The target was serine acetyltransferase from Pseudomonadota: MAFMFLRETIQTYRERDPAARSSLEVLLCYPGVHAVLWHKLSHALWQSGFILLGRFSSHIARWLTGIEIHPAARLGRRLVIDHGMGVVIGETAEIGDDCYLYHQVTLGVARTMGGKRHPTIGNNVIIGAGAKVLGPITVGDNARIGSNAVVVDPVPADTTVVGIPARPVDRKVPSRKPRFDPYGMPCDDSLDPLLRDLEGLRAELTEVEARIGRLAAAQTERETARRETSESDQQMSPSK

The starting binder was this nanobody, numbered sequentially: EVQLVESGGGLVQAGGSLRLSCVASGITVEESLLAWYRQPPGNERDWVATIWQDWTEYADSVKGRFTVSRDNAKNTLYLQMNSLEPEDTATYYCWDLIDKIWGQGTLVTVSS

Structure prediction before any mutation:
């Protein structure tokens, strides 16, 4: 079980990160792999009632990897945490299978509260660098979250959101579920060939595209919000 | 119910400094996700800065010049604006991203 999990994790990193040259390189040099493997120990300690040991174990992992995963967090299979520095995954967070998180991503709370207060992330979700996903919201399967987005509302499946606060782009980009095939998944053209290439390479290029997308999405979202705000009669009474 | 009231706006010469305040009621600024926005005359409302717990982020146009902070005892959010430029002239708004509440705005005019 643990050995197969290790193999699956390493294989996933090799398929989704073009910088990965060999299985040994992934095992030794990828902090996302270290953090996920270590989390299995911390989670087991937590689930067995060794609360302090679980927390201390996760603290050590954070020190070694730069990735903070609360021992209670529930992680799906084939999770990729790319670069990893500054990632925070909170106590009640749940992440489905085949997700991809960039550095400085936070799955946190919006308000202090008891119980479920962190996000539930579906399957095959990509979360761009620096994004903050906050509160007990659901992010649907195959969603894409732009770099530095601040997500405080639920995200429907197959939806791309960007900006602060995060809003859907006007049209959904069809997405493929990633498989273990390293390049180009031949699905019967449910995706535009260009979009398929972008999806296959998105993990490697997201830092650049996500930064550009955040700036453009913030401008677009402000334009959309301004039109919606001028239609709304909320507390909109600035002196001019 | 949640209410946000901005103050501290006014006329200032280019290169000057100004501190805006946003007094909150119905929420606790310490536990809130809050932002500053601005609307230049005749233009759309632009994001300026966001604060959440110990995390802050700024629009590229104001990085290094503006600082967002809060005073939990006074339940107040601040925006310290330094090295002001005429392009910073706008009505500045406090925004609660969770409750989706805007303040009434405070006008800042930067003269050359």
């Amino acid at each position: 079980m643990a050995f197969m999990f290790l193999r699956e994790t390493i294989q996933t990193y090799r398929e989704r990160d073009p910088a990965a040259r060999s299985s040994l390189e992934v095992l030794l040099c990828y902090p996302g792999v270290h953090a996920v493997l270590w989390h299995k120990l911390s989670h087991a300690l937590w689930q067995s009632g060794f609360i302090l040991l679980g927390r201390f174990s996760s603290h050590i992992a954070r020190w070694l990897t730069g990735i903070e995963i609360h021992p209670a967090a529930r992680l799906g299979r084939r999770l990729v945490i790319d670069h990893g520095m500054g990632v925070v995954i909170g106590e009640t967070a749940e992440i489905g299978d085949d997700c991809y998180l960039y550095h400085q991503v936070t799955l946190g709370v919006a308000r202090t509260m008891g119980g479920k207060r962190h996000p539930t992330i579906g399957n095959n979700v990509i979360i761009g660098a620096g994004a903050k996903v906050l509160g007990p919201i659901t992010v649907g399967d195959n969603a894409r979250i732009g770099s530095n987005a601040v997500v405080v509302d639920p995200v429907p499946a197959d939806t791309t959101v960007v900006g602060i606060p995060a809003r859907p782009v006007d049209r959904k980009v069809p997405s493929r579920k990633p498989r273990f095939d390293p390049y180009g998944m031949p699905c019967d053209d449910s995706l535009d060939p260009l979009l398929r290439d972008l999806e296959g390479l998105r993990a490697e290029l997201t830092e650049v595209e996500a930064r550009i997308g955040r700036l453009a999405a913030a401008q677009t979202e402000r334009e959309t919000a301004r039109r919606e705000t001028s239609e709304s009669d909320q507390q909109m009474s600035p002196s001019k | 119910e949640v209410q946000l009231v901005e103050s501290g706006g006014g006329l200032v010469q280019a290169g000057g400094s100004l501190r805006l305040s946003c007094v909150a009621s119905g929420i606790t600024v310490e536990e809130s996700l809050l932002a500053w926005y601005r609307q230049p005359p005749g233009n759309e409302r632009d994001w300026v800065a966001t604060i959440w717990q110990d995390w802050t982020e700024y629009a590229d146009s104001v990085k290094g010049r503006f600082t967002v902070s809060r005073d939990n005892a006074k339940n107040t959010l601040y925006l310290q604006m330094n090295s002001l430029e005429p392009e910073d002239t706008a009505t500045y708004y406090c925004w609660d991203l969770i409750d989706k509440i805007w303040g009434q705005g405070t006008l800042v005019t930067v003269s050359s």

All structures and binding outcomes described here were computed rather than measured.

The first mutant carried D99S in CDR3, and its predicted affinity was seemingly about that of the starting design, which remained the running best. The binder's Asp99 had formed a salt bridge with Arg111 in a target loop, whereas the neutral serine only grazed it. The binder shifted and brought its Glu57 against the target's Ile164, which may have offset the loss.

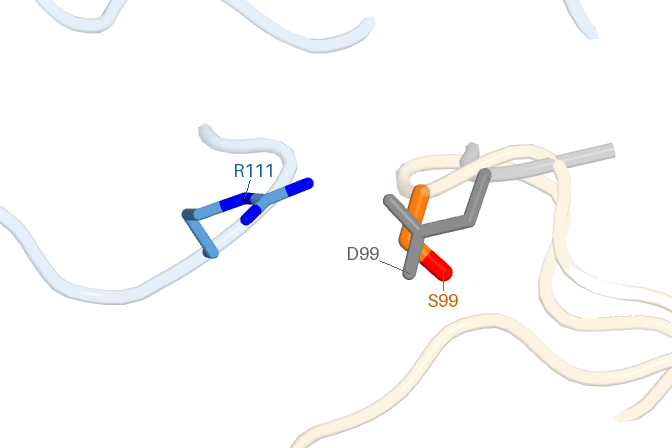
D99S beside the target's Arg111, with the old side chain in gray, the new one in orange and the target in blue. The close-ups each come from a single predicted structure, whose polar contacts are dashed; the text follows the consensus of the predictions, so the two can differ.

When K100W was present in CDR3, the binder's predicted hold on the target loosened, and the edit was dropped. Lys100 had paired with the target's Asp153, a salt bridge that a bulky, uncharged tryptophan cannot make. That loss was a plausible cause, although the mutant could not be placed reliably on the target.

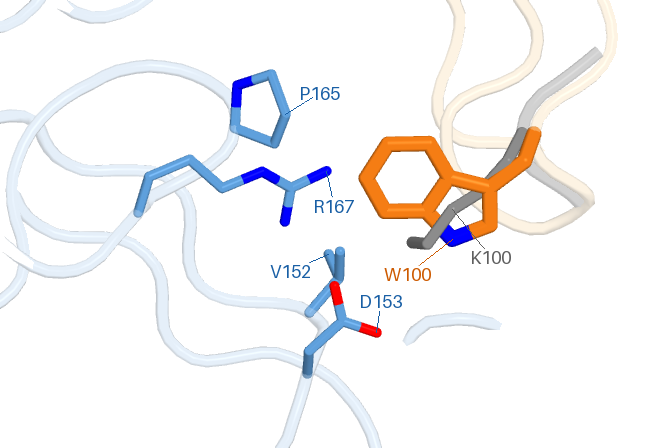
K100W laid onto the earlier pose, near the target's Val152, Asp153, Pro165 and Arg167.

With D99E in place, the target was predicted to be engaged about as well as by the running best. Glutamate carries the same charge as aspartate on a longer side chain, and the salt bridge to the target's Arg111 survived a shift in pose. The extra reach brought no evident benefit, so the binder kept Asp99.

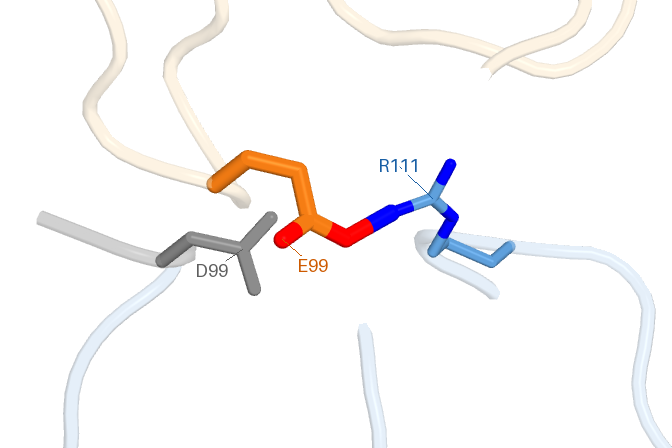
D99E beside the target's Arg111.

The mutant combining W55F and E57L in CDR2 appeared to have lower predicted affinity than the running best and was set aside. The binder's Trp55 had rested on Lys132 and Val150 of the target, while its Glu57 had no stable partner. The new binding mode was uncertain. A smaller ring may have covered the valine and the lysine's hydrocarbon stem less well, but the two edits could not be separated.

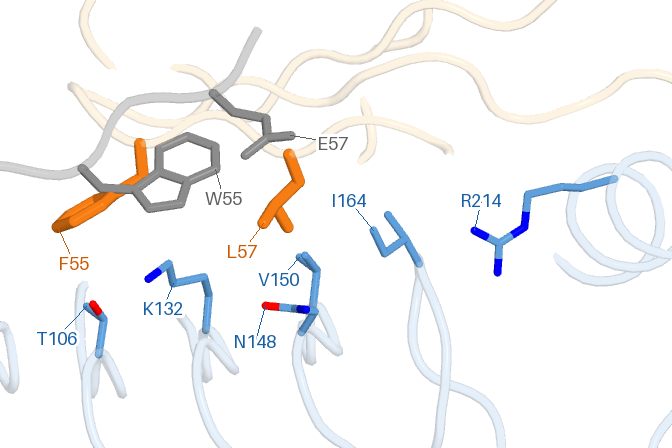
W55F and E57L among target residues including Lys132, Val150 and Ile164.

Once L33F was introduced in CDR1, the modelled hold on the target loosened, and leucine was retained. The binder's Leu33 had only brushed a hydrophobic patch formed by the target's Leu134, Val150 and Val152. Phenylalanine suits such a patch chemically, but its rigid ring may have needed more room than was available. No dependable pose emerged to confirm this.

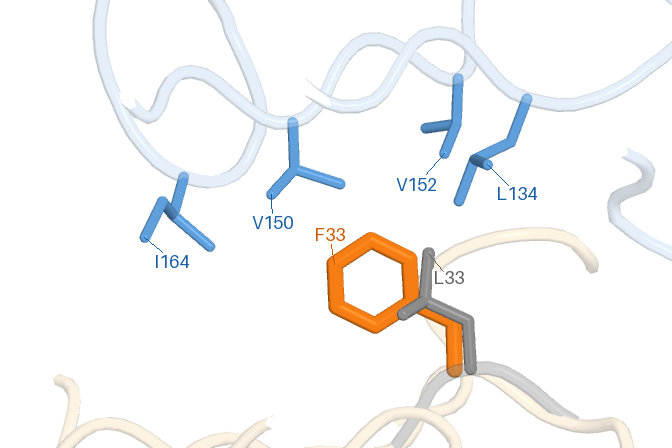
L33F with the target's Leu134, Val150, Val152 and Ile164.

With I98H in CDR3, predicted engagement of the target was worse than for the running best, and the edit was discarded. Ile98 had nestled against the target's Ala110, Arg111 and Val152. The histidine's contacts could not be established, but a flat, polar ring probably matched these largely aliphatic surfaces less well.

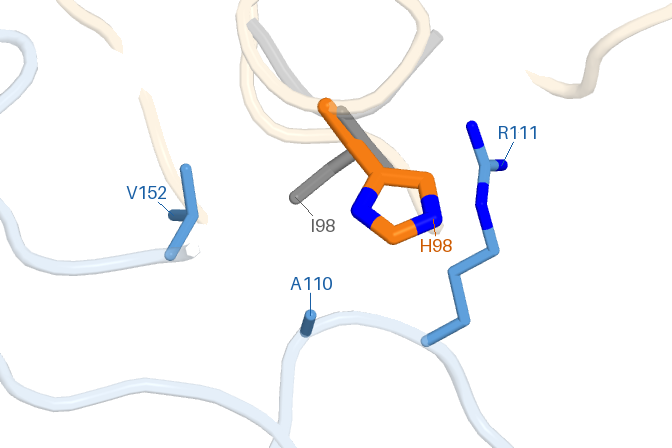
I98H laid onto the earlier pose, with the target's Ala110, Arg111 and Val152.

For the CDR2 mutant carrying W52I and W55Y, computed affinity was seemingly lower than that of the running best, so both tryptophans stayed. The binder's Trp52 had lain across the target's strand residues Thr106 and Leu134 and hydrogen-bonded to the backbone of its Val109. Isoleucine offers neither a broad ring nor a side-chain donor, and tyrosine presents less surface to the target's Lys132 and Val150. Either edit could have been responsible, and the mutant's placement was unresolved.

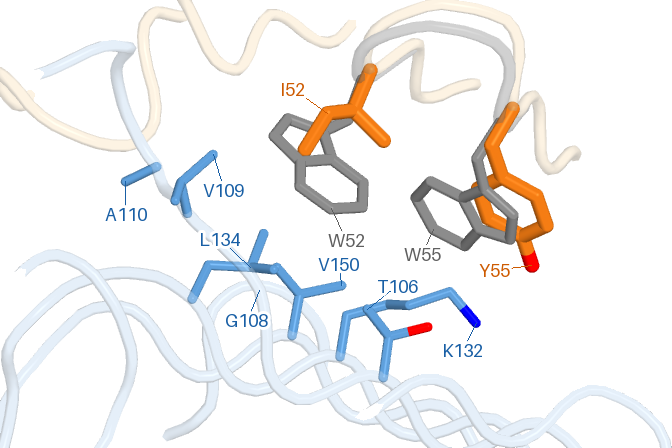
W52I and W55Y laid onto the earlier pose, with target residues including Thr106, Val109, Lys132, Leu134 and Val150.

When I27L in CDR1 and K100N in CDR3 were both present, the binder's hold was expected to slacken, and neither was kept. Ile27 had made only glancing contact with the target's Arg111, whereas replacing the binder's Lys100 again removed the charge facing the target's Asp153. The parallel with K100W pointed to the salt bridge, though a paired edit without a trustworthy pose could not prove it.

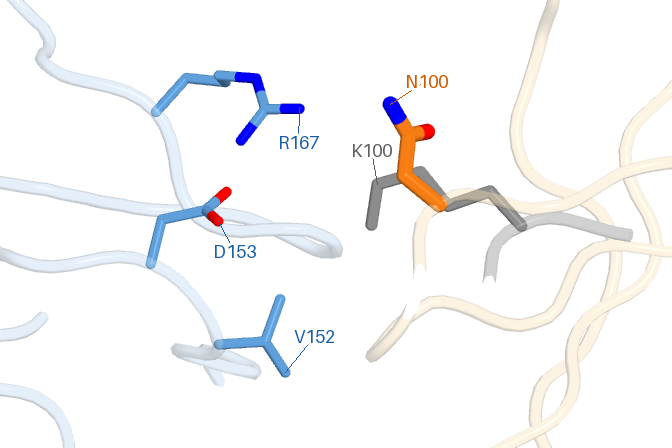
K100N near the target's Val152, Asp153 and Arg167.

With W95Y at the base of CDR3, the target was predicted to be engaged better than by the running best, and this mutant took its place. Neither tryptophan nor tyrosine made a consistent target contact at this stage. The pose shifted, and the binder's Trp52 even lost its hydrogen bond to the target's Val109. The contacts therefore did not explain the gain, though the smaller ring may have let CDR3 settle differently.

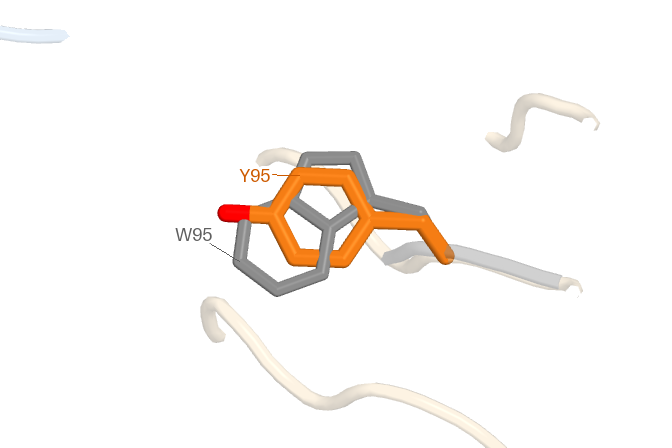
W95Y with the old binder laid onto the new pose and no target residue close enough to draw.

Built on the Tyr95 design, the D99Y mutant showed far lower predicted affinity than the running best and was rejected. It exchanged the acidic partner of the target's Arg111 for a large neutral ring, and no convincing complex was obtained. Since serine had been tolerated here, albeit in the starting design, tyrosine's bulk seemed a likelier cause than the lost charge alone.

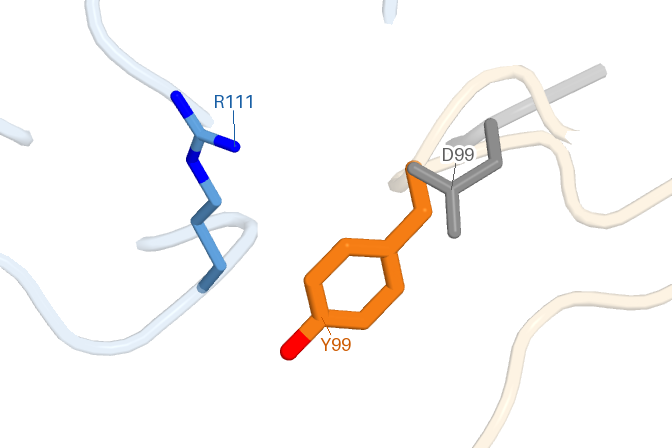
D99Y beside the target's Arg111.

When A59R was added in CDR2, the modelled hold stayed about the same, and the running best was unchanged. The pose moved, but neither alanine nor arginine found a lasting partner on the target. Tolerance of so large a change in size and charge suggested a position outside the working interface.

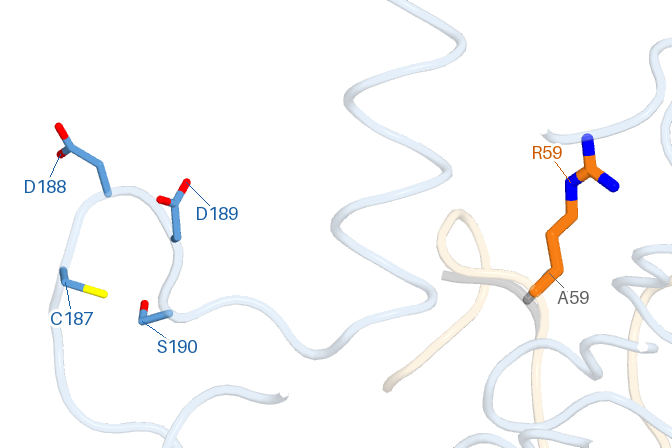
A59R with the target's Cys187, Asp188, Asp189 and Ser190.

With A59F in CDR2 and L97G in CDR3, computed engagement was worse than for the running best, and both edits were dropped. The binder adopted a different pose, in which position 59 still had no steady contact. Leu97 had pressed against the target's Pro165, whereas glycine merely skimmed the target's Val152. Lost packing and a more flexible loop were plausible causes, although a contribution from A59F could not be excluded.

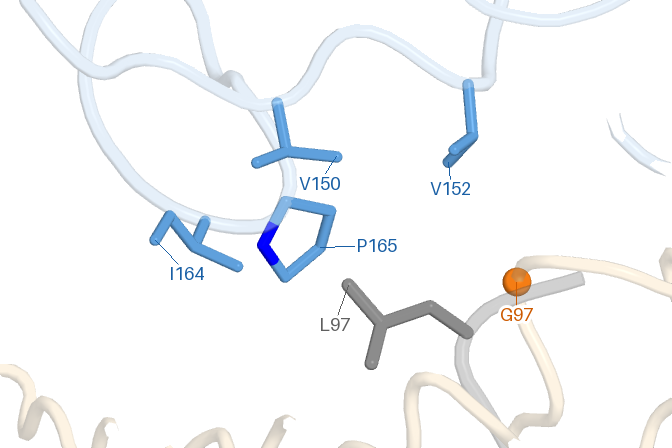
L97G with the target's Val150, Val152, Ile164 and Pro165.

The mutant pairing E31D in CDR1 with I98L in CDR3 seemingly had higher predicted affinity, and it became the running best. The binder's Asp31, like the glutamate before it, lightly touched the target's Ala110 and Thr112. Leu98 likewise preserved the packing against the target's Ala110, Arg111 and Val152. The unchanged partners left the gain unexplained, and either the shorter acid or the differently branched side chain may have fitted the shifted pose better.

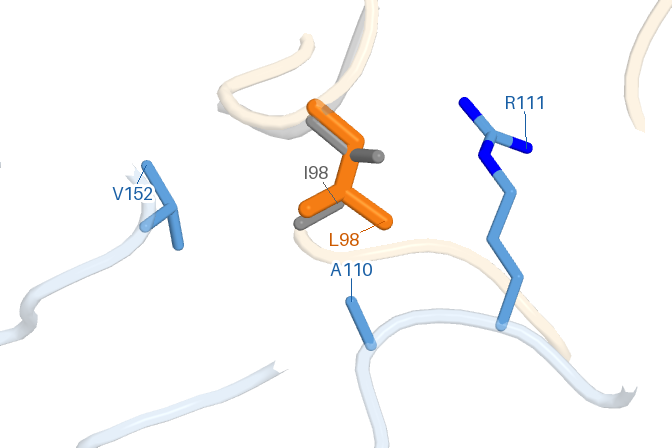
I98L with the target's Ala110, Arg111 and Val152.

Once L97V was introduced, the binder's predicted hold loosened greatly, so Leu97 was retained. Valine is also hydrophobic, but it is shorter and branches next to the backbone. It may have failed to reach the target's Pro165 or distorted CDR3, though the mutant's pose was too uncertain to tell.

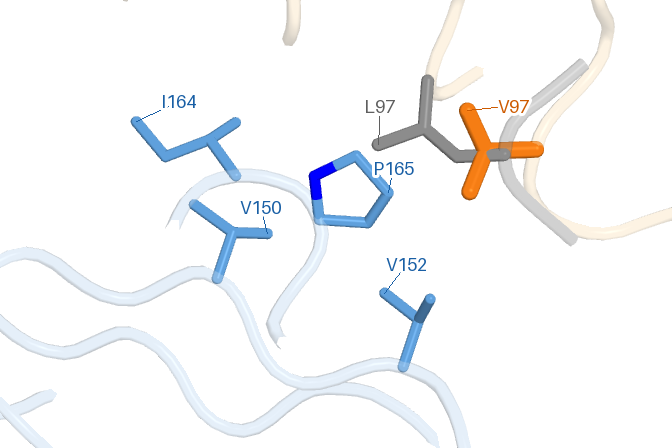
L97V with the target's Val150, Val152, Ile164 and Pro165.

With L33V in place, the target was predicted to be engaged far better than by the running best, and the edit was carried forward. Val33 still brushed the target's Leu134 and Val150 but no longer reached its Val152. As the pose shifted, the binder's Asp31 came to lie against the target's Arg111 and Thr112 and hydrogen-bonded to the latter's backbone. The smaller side chain probably let CDR1 approach this loop more closely, a reading consistent with the poorer result for phenylalanine.

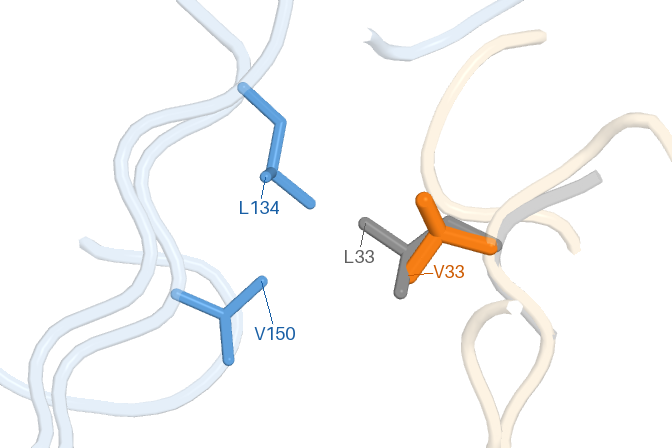
L33V with the old binder laid onto the new pose, beside the target's Leu134 and Val150.

For the mutant carrying the reversion V33L together with L98V, computed affinity appeared far lower than that of the running best, which was kept. The restored leucine sat against the target's Val150, while Val98 retained contact with the target's Ala110 but lost its Arg111 and Val152. A salt bridge gained between the binder's Asp96 and the target's Arg111 did not compensate. Because the reversion undid a large gain, the cost of shortening position 98 remained unclear.

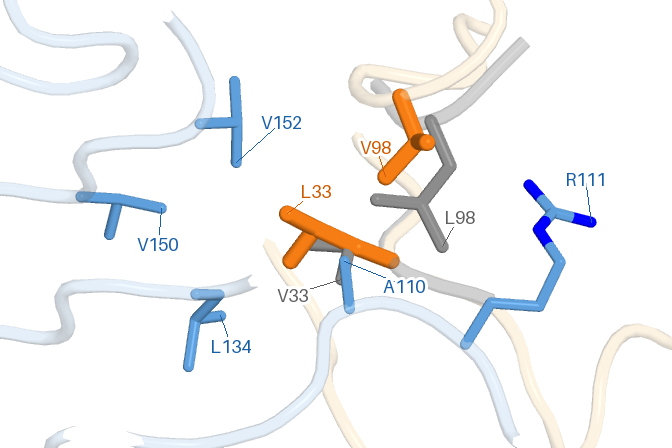
L98V and V33L with the old binder laid onto the new pose, among the target's Ala110, Arg111, Leu134, Val150 and Val152.

When W52L and L97A were present together, the predicted hold weakened sharply, and neither edit was adopted. In the running best, Trp52 covered the target's Thr106, Lys132 and Leu134 and again bonded to the backbone of its Val109, while the binder's Leu97 met the target's Pro165. The mutant had no well-defined binding mode. Both edits removed hydrophobic surface, and either or both could have caused the decline.

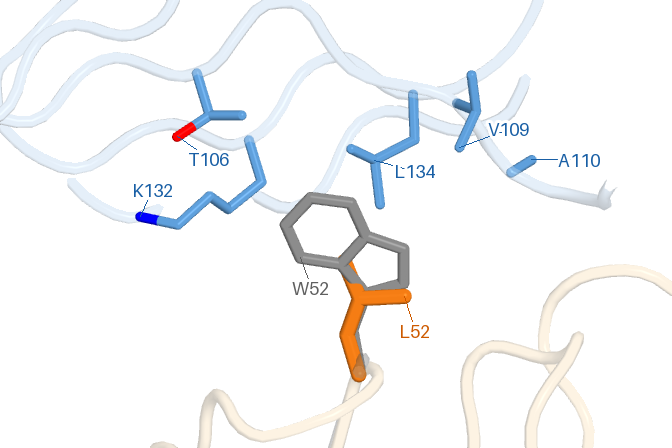
W52L laid onto the earlier pose, with the target's Thr106, Val109, Ala110, Lys132 and Leu134.

The best design overall carried E31D, L33V, W95Y and I98L, and was predicted to bind far better than the start, through a confidently modelled interface: EVQLVESGGGLVQAGGSLRLSCVASGITVEDSVLAWYRQPPGNERDWVATIWQDWTEYADSVKGRFTVSRDNAKNTLYLQMNSLEPEDTATYYCYDLLDKIWGQGTLVTVSS

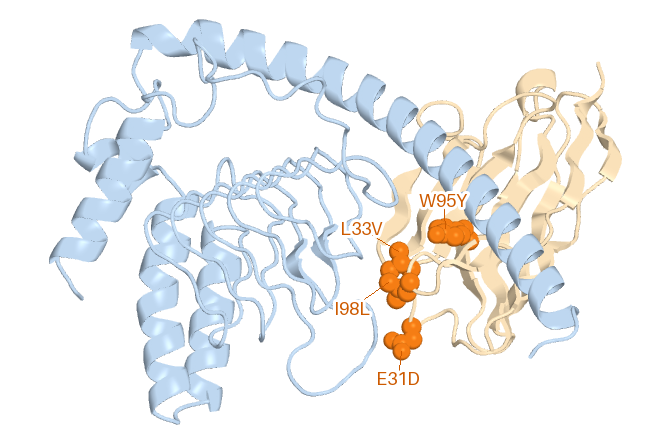
The whole final complex, with the target in pale blue, the binder in pale orange and side chains that differ from the start as orange spheres.

Taken together, the predictions favored broad hydrophobic coverage of this target. The binder's Trp52 and Trp55 spanned the target's Thr106, Lys132, Leu134 and Val150, while its framework residues Tyr37 and Trp47 met the target's Ile164 through a backbone hydrogen bond and packing, respectively. In CDR3, Leu97 and, in the final complex, Tyr95 rested on the target's Pro165, and Leu98 lay against the target's Ala110, Arg111 and Val152.

Around this core, the predictions favored a lysine at binder position 100 opposite the target's Asp153, an aspartate at 31 beside the target's Arg111 and Thr112, and a compact valine at 33. The salt bridge from the binder's Asp99 appeared more dispensable, since serine did about as well. The models argued against aromatic bulk at binder positions 33 and 99, histidine at 98 and shorter side chains at 97. They also disfavored replacing Lys100 and, on the evidence of paired edits only, shrinking either Trp52 or Trp55.